The target is a DUF3291 domain-containing protein from a Methylophilaceae bacterium.

Target sequence: MALLSMTRLQLKSISLLPKFIIQNERVVKQLRMSDGFLNGKTMIDFNLAAWTTTLWQNEEAMRAFYTSGAHRNIMPTLSNYSNEAVVCHISFDGDGLPDWHFVHEKLSTIGKFSTVLTQPTQNHLNKKIVMPKVTFLTRPIKPSK

Starting minibinder sequence: MKLSPKEIAKILKSFKKEMIEAFSQYKKDDDDDDGDGDDDDDDDDDKKELLSWMKQVFVFVMQYLLQ

Predicted complex (target, then binder):
């Protein structure tokens, strides 16, 4: 059974977006080269939230990605850039990625909300996630290997 | 919440500069150990995808700042 990882991270302001995009491209490059990575997609919505969904052969592969390389290096920056951050992982049967409505539901019901944000919003403190304002800024991420 | 036209122009100029610089660094990282003569469509497709993504991000930023 594959593992589906889902994340949502909301930026504090639009002024942080150029730096976030640049850093995120390094993370995307690492992701595409990661052992056990099967499929993924990202979106930036009109709430300035970056949504990410990745599919992995197993949990060990996912954790190896999250704890190393460019992803490890960006993590302190993300805590300072964001005012909402939530993640969840579930066993998932299939090779297609769920839509963002499904992701919103899972993050809202079983998501783990970050406790290290410097300026969390009231929604974050109440463990509430607004519906995504889906945009054209959605793209697939396919393995390079 | 609402930005003046001058503030919008500054953000867009800075965004464009940073994206161009990042793309240059991204090209350097891809070329570091490459001989040449491997004219593989994979590299061209990756660069085209990144450029298309960056254009869409620019349009997104414009729309976000104007609302």
């Amino acid at each position: 059974m594959a593992l589906l990882s889902m994340t949502r991270l909301q930026l504090k302001s639009i002024s942080l977006l150029p730096k976030f995009i640049i850093q995120n491209e390094r993370v995307v490059k690492q992701l595409r080269m990661s052992d056990g990575f099967l499929n993924g997609k990202t979106m930036i919505d009109f709430n300035l939230a970056a949504w990410t969904t990745t599919l992995w052969q197993n949990e060990e592969a996912m954790r190896a990605f999250y704890t190393s390389g460019a992803h490890r290096n960006i993590m302190p920056t993300l805590s300072n850039y964001s005012n909402e951050a939530v993640v969840c992982h579930i066993s998932f049967d299939g090779d297609g990625l769920p839509d963002w409505h499904f992701v919103h539901e899972k993050l809202s019901t079983i998501g783990k909300f970050s406790t290290v944000l410097t300026q969390p919003t009231q929604n974050h403190l109440n463990k509430k996630i607004v519906m995504p304002k889906v945009t054209f800024l959605t793209r697939p991420i396919k393995p390079s290997k | 919440m609402k930005l003046s036209p001058k503030e919008i122009a500054k953000i867009l100029k800075s965004f464009k500069k940073e994206m161009i610089e990042a793309f240059s660094q991204y090209k350097k990282d891809d070329d570091d150990d490459d001989g040449d003569g491997d004219d593989d469509d994979d590299d061209d497709d990756d660069k085209k995808e990144l450029l298309s993504w960056m254009k869409q991000v620019f349009v997104f930023v414009m729309q976000y700042l104007l609302q």

Every structure and every effect on binding described here is a computational prediction, not a measurement.

The first candidate changes the binder's phenylalanine 15 to leucine in the first helix and tyrosine 64 to glutamine in the second. In the prediction it comes out behind its parent, the starting design. Phe15 originally rests on the target's Pro18, and Tyr64 on its Ile14 and Leu48, whereas the mutant cannot be placed reliably. Losing aromatic cover for these nonpolar residues is a likely cause, though either mutation could be responsible.

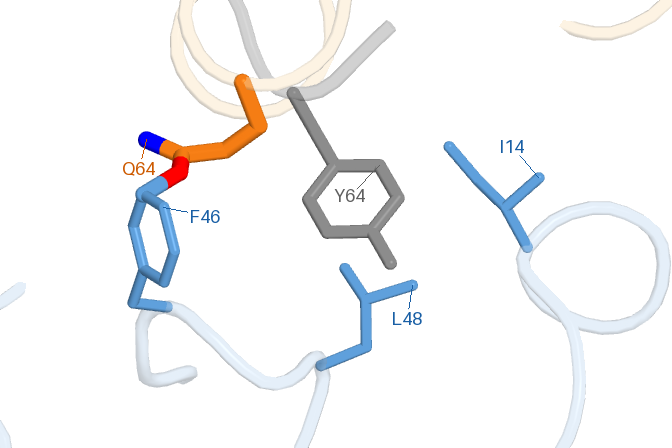
Tyrosine 64 to glutamine, with the old side chain in gray, the new one in orange, and target residues Ile14, Phe46 and Leu48 in blue. In every panel, a dashed line is a polar contact in that particular model; the description keeps to bonds found in a majority of the models.

Changing phenylalanine 60 to histidine, in the second helix, also comes out behind. Phe60 sits in a largely hydrophobic target pocket that includes Leu17, Ile44, Phe46, Leu48, Phe136 and Leu137. Histidine keeps a flat ring but is smaller and more polar, which may explain why no convincing complex emerges.

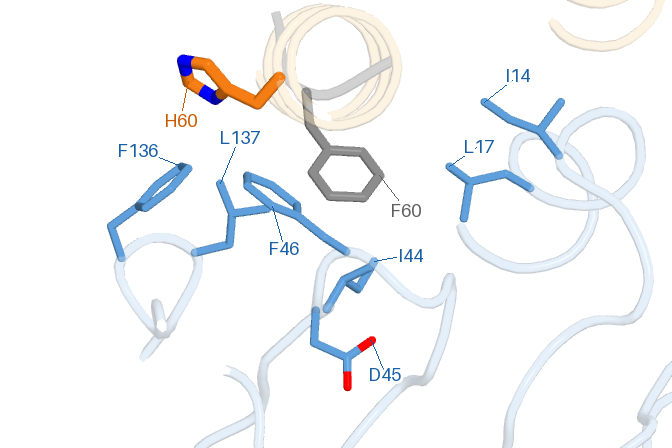
Phenylalanine 60 to histidine, among target residues including Leu17, Ile44, Phe46 and Phe136.

The next candidate pairs tryptophan 53 to tyrosine with glutamine 56 to arginine, both in the second helix, and the prediction puts it ahead. Tyr53 gives up the tryptophan's hydrogen bond to the target's Glu25, but keeps contact with Leu137 and Arg139 and adds Ile21. Arg56 lies against the target's Phe136, as the glutamine does, and also hydrogen bonds to its backbone. Elsewhere, binder Glu49 gains a salt bridge to target Arg32. Any of these changes could contribute, and both mutations pass into the new parent.

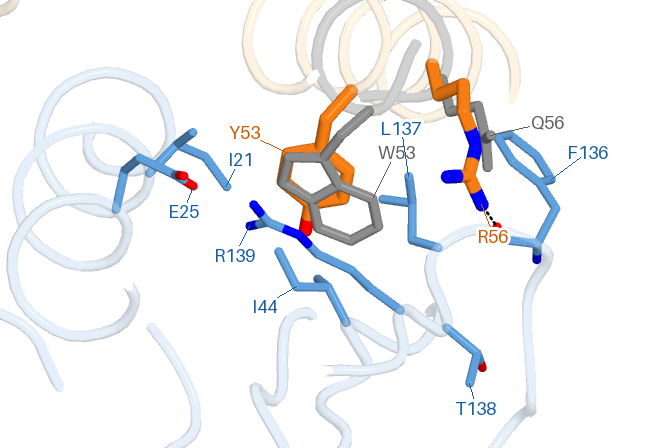
Tryptophan 53 to tyrosine and glutamine 56 to arginine, with target residues including Ile21, Glu25, Phe136 and Leu137.

With tyrosine 53 to arginine and tyrosine 64 to lysine, the design falls far behind. In the parent, Tyr53 covers the target's Ile21 and Leu137, and Tyr64 its Ile14, Phe46 and Leu48. The mutant has no dependable placement. Flexible, charged side chains probably suit these greasy patches poorly, and Arg53 might also repel the target's Arg139.

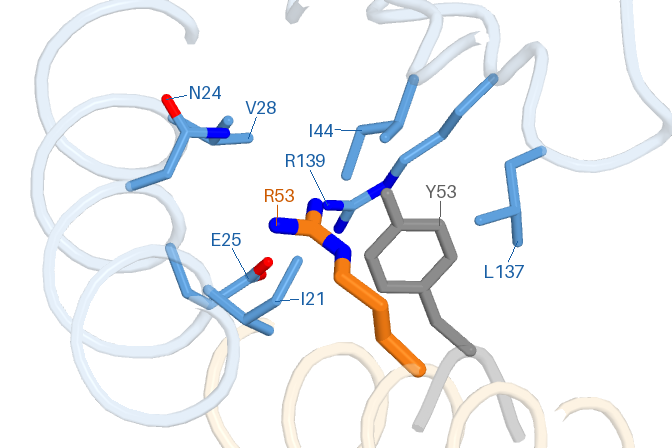
Tyrosine 53 to arginine, overlaid on the parent's pose near the target's Ile21, Glu25, Leu137 and Arg139.

Mutating phenylalanine 60 to isoleucine leaves the candidate far behind in the prediction. The ring's extensive contacts in the pocket give way to an uncertain binding arrangement. Since neither hydrophobic isoleucine nor aromatic histidine substitutes, the pocket appears to want a side chain that is at once large, flat and nonpolar.

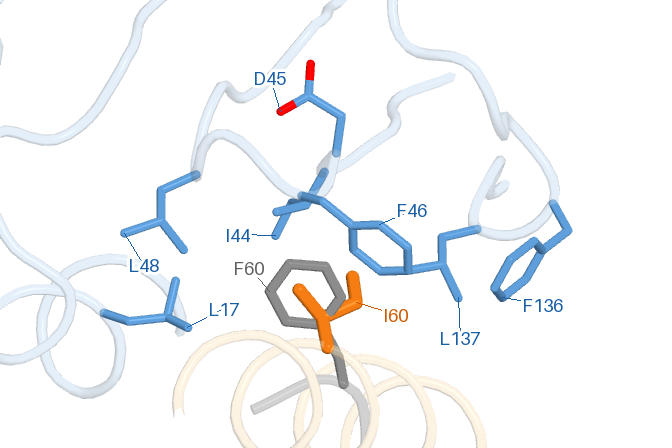
Phenylalanine 60 to isoleucine, with target residues including Leu17, Phe46, Leu48 and Leu137.

A candidate combining phenylalanine 15 to isoleucine with methionine 54 to glutamine comes out behind. In this parent Phe15 reaches the target's Leu17 and Pro18, while Ile15 reaches only Pro18. On the second helix, Met54 grazes the target's Ile21 and Ile22, and Gln54 makes no lasting contact. Binder Arg56 also shifts from target Phe136 to Leu137, losing its hydrogen bond, and the binder's Glu49 loses its salt bridge. The cost may therefore extend beyond the mutated sites.

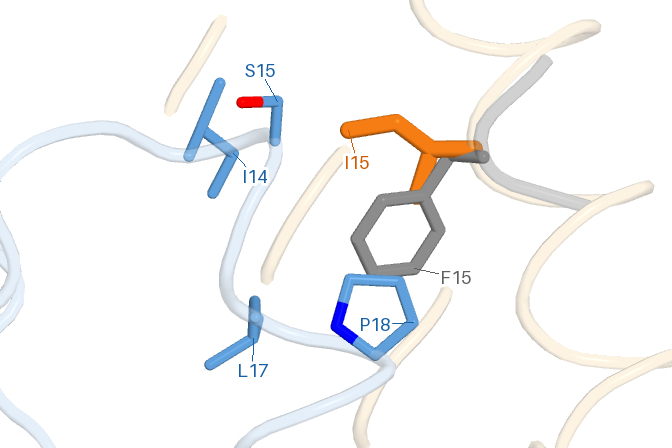
Phenylalanine 15 to isoleucine, beside the target's Ile14, Ser15, Leu17 and Pro18.

Tyrosine 26 to tryptophan, in the first helix, together with arginine 56 to glutamate comes out about level with the parent, which is retained. Tyr26 touches the target's Ile22, Glu25 and Arg26, but Trp26 touches only Ile22. Glu56 stays against the target's Phe136 without the backbone hydrogen bond, suggesting that this bond is dispensable.

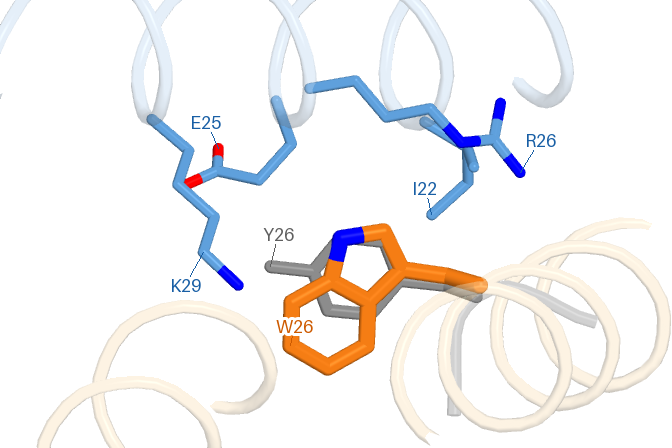
Tyrosine 26 to tryptophan, with the target's Ile22, Glu25, Arg26 and Lys29.

Another candidate carries phenylalanine 15 to tyrosine, glutamate 49 to aspartate and valine 61 to arginine. The prediction places it behind. In the parent these residues meet the target's Leu17 and Pro18, its Arg32 and its Ile14, respectively, but the mutant's position is too uncertain to assign contacts. A charge beside nonpolar Ile14 is a plausible problem, although its effect cannot be separated from the others.

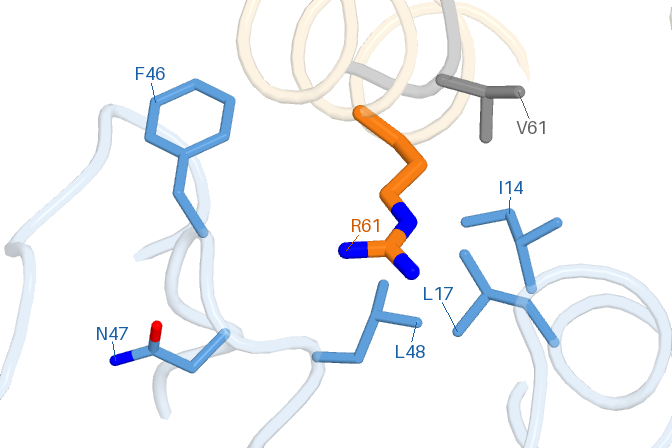
Valine 61 to arginine, overlaid on the parent's pose near the target's Ile14, Leu17, Phe46 and Leu48.

Alanine 22 to glutamate, in the first helix, comes out ahead in the prediction. Alanine reaches only the target's Ile22. The longer glutamate keeps that contact, lies along Pro18 and Lys19, and forms a salt bridge with Lys19, while binder Met19 gains contact with target Ile21. Glutamate seems to offer both a carbon stem for packing and a charge that complements the lysine. This candidate becomes the parent.

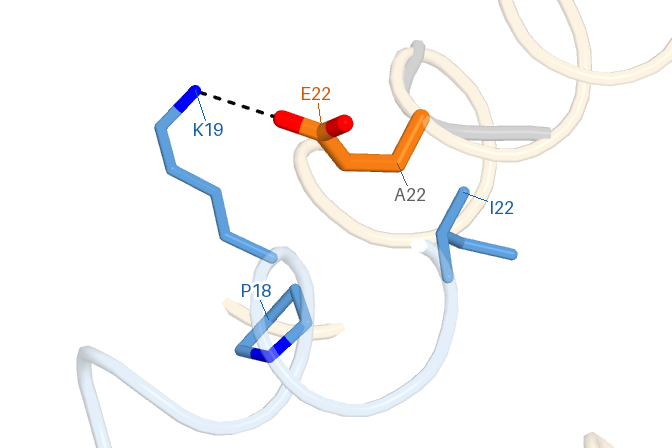
Alanine 22 to glutamate, beside the target's Pro18, Lys19 and Ile22.

Changing glutamate 22 to valine and aspartate 29 to glutamate, both in the first helix, sends the design far behind. Val22 retains only the target's Ile22, losing Pro18 and the bridge to Lys19. Asp29 pairs with the target's Arg26, whereas Glu29 merely brushes its Lys29. The binder's Phe15 and Met19 lose packing too, and new contacts from its Asp46 and Met54 apparently do not compensate.

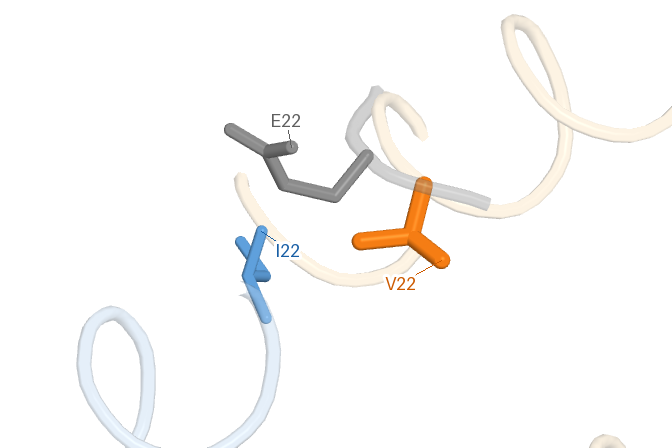
Glutamate 22 to valine near the target's Ile22, with the parent overlaid on the new pose.

The single mutation tyrosine 64 to phenylalanine also comes out far behind. Tyr64 lies against the target's Ile14, Phe46 and Leu48, and without its hydroxyl the binder has no reliable predicted position. The contacts do not explain this, since phenylalanine should be able to pack similarly.

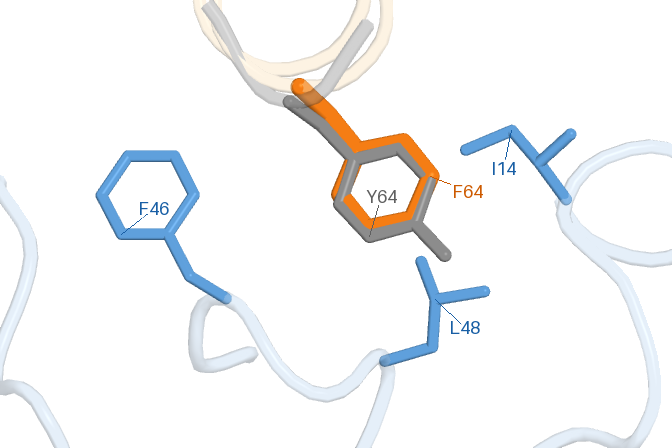
Tyrosine 64 to phenylalanine, with the target's Ile14, Phe46 and Leu48.

Aspartate 40 to threonine leaves the prediction essentially unchanged and is not kept. The position lies in the loop between the binder's helices, where neither side chain holds a contact with the target.

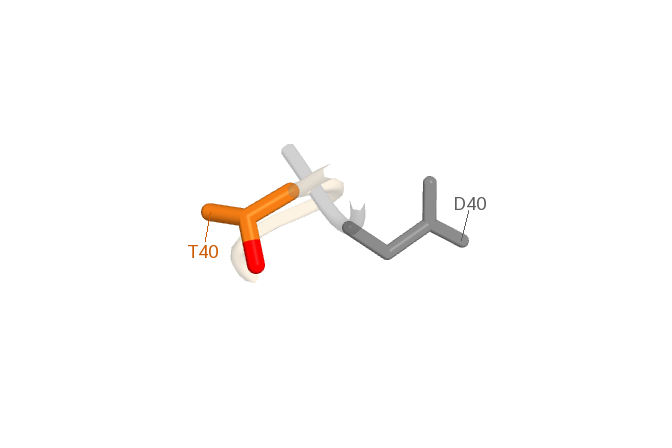
Aspartate 40 to threonine, with no target residue near enough to draw.

A candidate with glutamate 18 to aspartate, aspartate 36 to glycine and aspartate 38 to glycine comes out ahead and becomes the parent. Position 18, in the first helix, touches the target's Pro18 before and after, and the loop positions 36 and 38 engage the target in neither design. The contacts offer no explanation, though less crowding of negative charge in the acidic loop is one possibility.

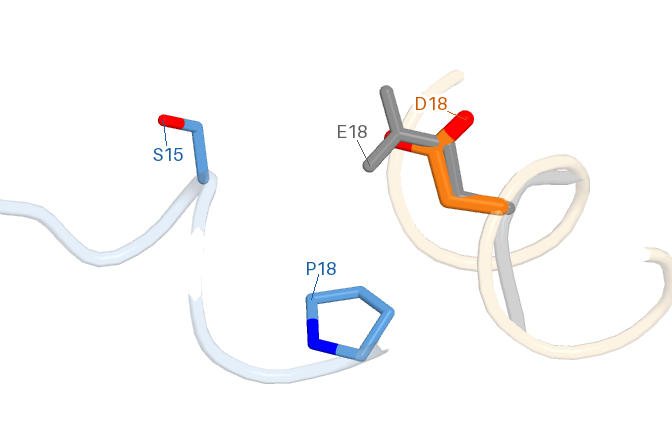
Glutamate 18 to aspartate, beside the target's Ser15 and Pro18.

Valine 57 to alanine with phenylalanine 58 to glutamate, both in the second helix, moves the design ahead in the prediction. Ala57 keeps the valine's contact with the target's Leu137 but not with Ile21, and position 58 has no stable target contact either way. Binder Leu50 gains contact with target Ile22, so the helix may settle a little differently. Neither mutation can take the credit alone, and both are carried forward.

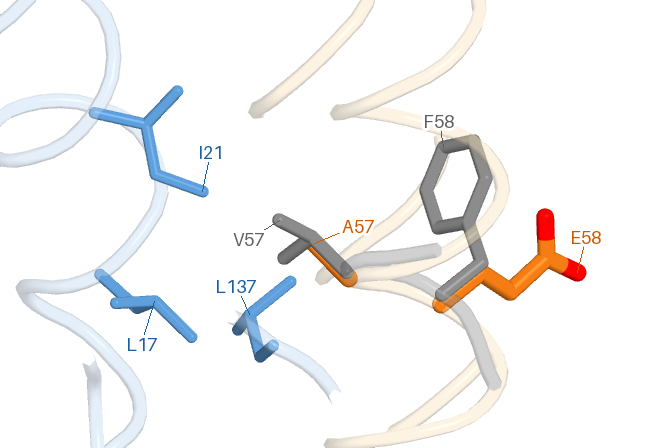
Valine 57 to alanine and phenylalanine 58 to glutamate, with the target's Leu17, Ile21 and Leu137.

When tyrosine 26 to tryptophan is paired with aspartate 46 to glutamate, the candidate comes out roughly even, and the parent stays. Trp26 preserves the tyrosine's contacts with the target's Ile22, Glu25 and Arg26. In the second helix, Glu46 loses the aspartate's salt bridge to target Arg32 and sits near the like-charged Glu25, with no evident net penalty.

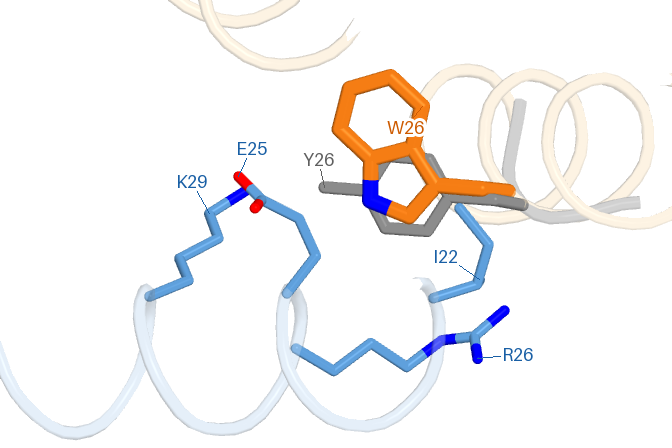
Tyrosine 26 to tryptophan, near the target's Ile22, Glu25, Arg26 and Lys29.

On its own, tyrosine 26 to tryptophan is again about level in the prediction and is not adopted. Trp26 touches the target's Ile22 and Glu25 but not Arg26, and binder Asp46 loses its bridge to target Arg32. The larger ring seems to be tolerated without adding anything.

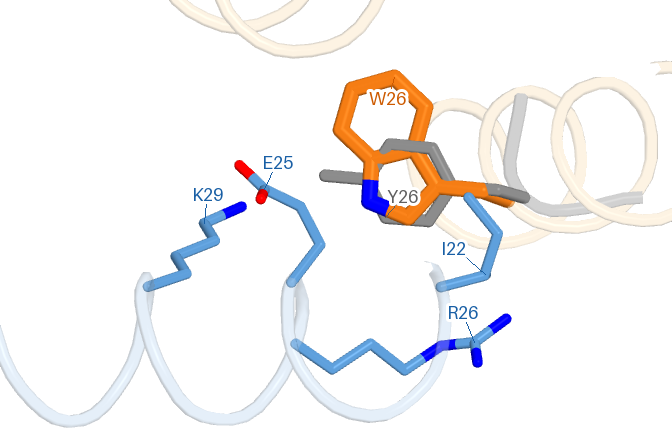
Tyrosine 26 to tryptophan, shown with target residues Ile22, Glu25, Arg26 and Lys29.

Aspartate 30 to valine with aspartate 46 to glutamate comes out neither ahead nor behind, so the parent stands. The aspartates form salt bridges with the target's Lys29 and Arg32, respectively, while their replacements make only glancing contacts. These particular bridges appear to contribute little.

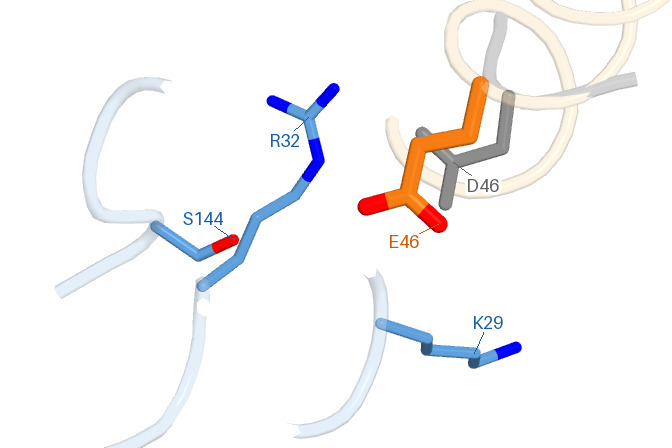
Aspartate 46 to glutamate, with the target's Lys29, Arg32 and Ser144.

The best design overall is thus the candidate that introduces Ala57 and Glu58, which also inherits Asp18, Glu22, Gly36, Gly38, Tyr53 and Arg56. It comes out far ahead of the starting design, with a confidently predicted interface.

Final sequence: MKLSPKEIAKILKSFKKDMIEEFSQYKKDDDDDDGGGGDDDDDDDDKKELLSYMKRAEVFVMQYLLQ

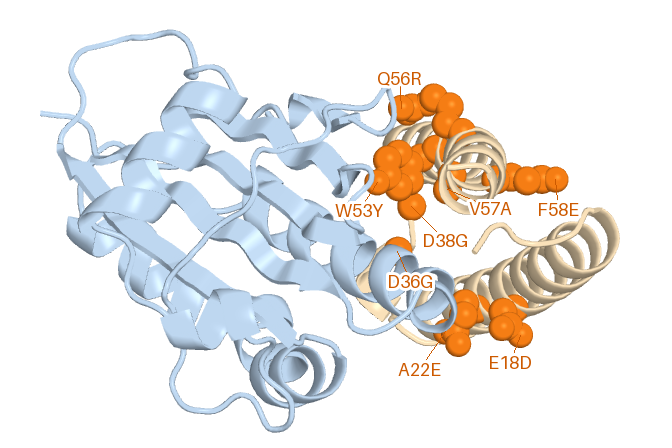
The whole final complex, with the target in pale blue, the binder in pale orange, and side chains that differ from the start as orange spheres.

Against this target, the predictions favor a binder anchored by aromatic residues on its second helix: phenylalanine at 60 in the hydrophobic pocket, and tyrosine at 64 over the target's Ile14, Phe46 and Leu48. Tyrosine at 53, phenylalanine at 15, alanine at 57 and valine at 61 extend the nonpolar face, although the evidence for each comes from combined mutations. On the first helix, the predictions favor glutamate at 22, paired with the target's Lys19, and possibly aspartate at 29, paired with its Arg26. Binder position 26 accepts tyrosine or tryptophan, and the salt bridges from positions 30 and 46 appear optional. The changes to avoid are charged or strongly polar replacements within the nonpolar face, a smaller side chain at 60, and even the seemingly mild removal of the hydroxyl at 64.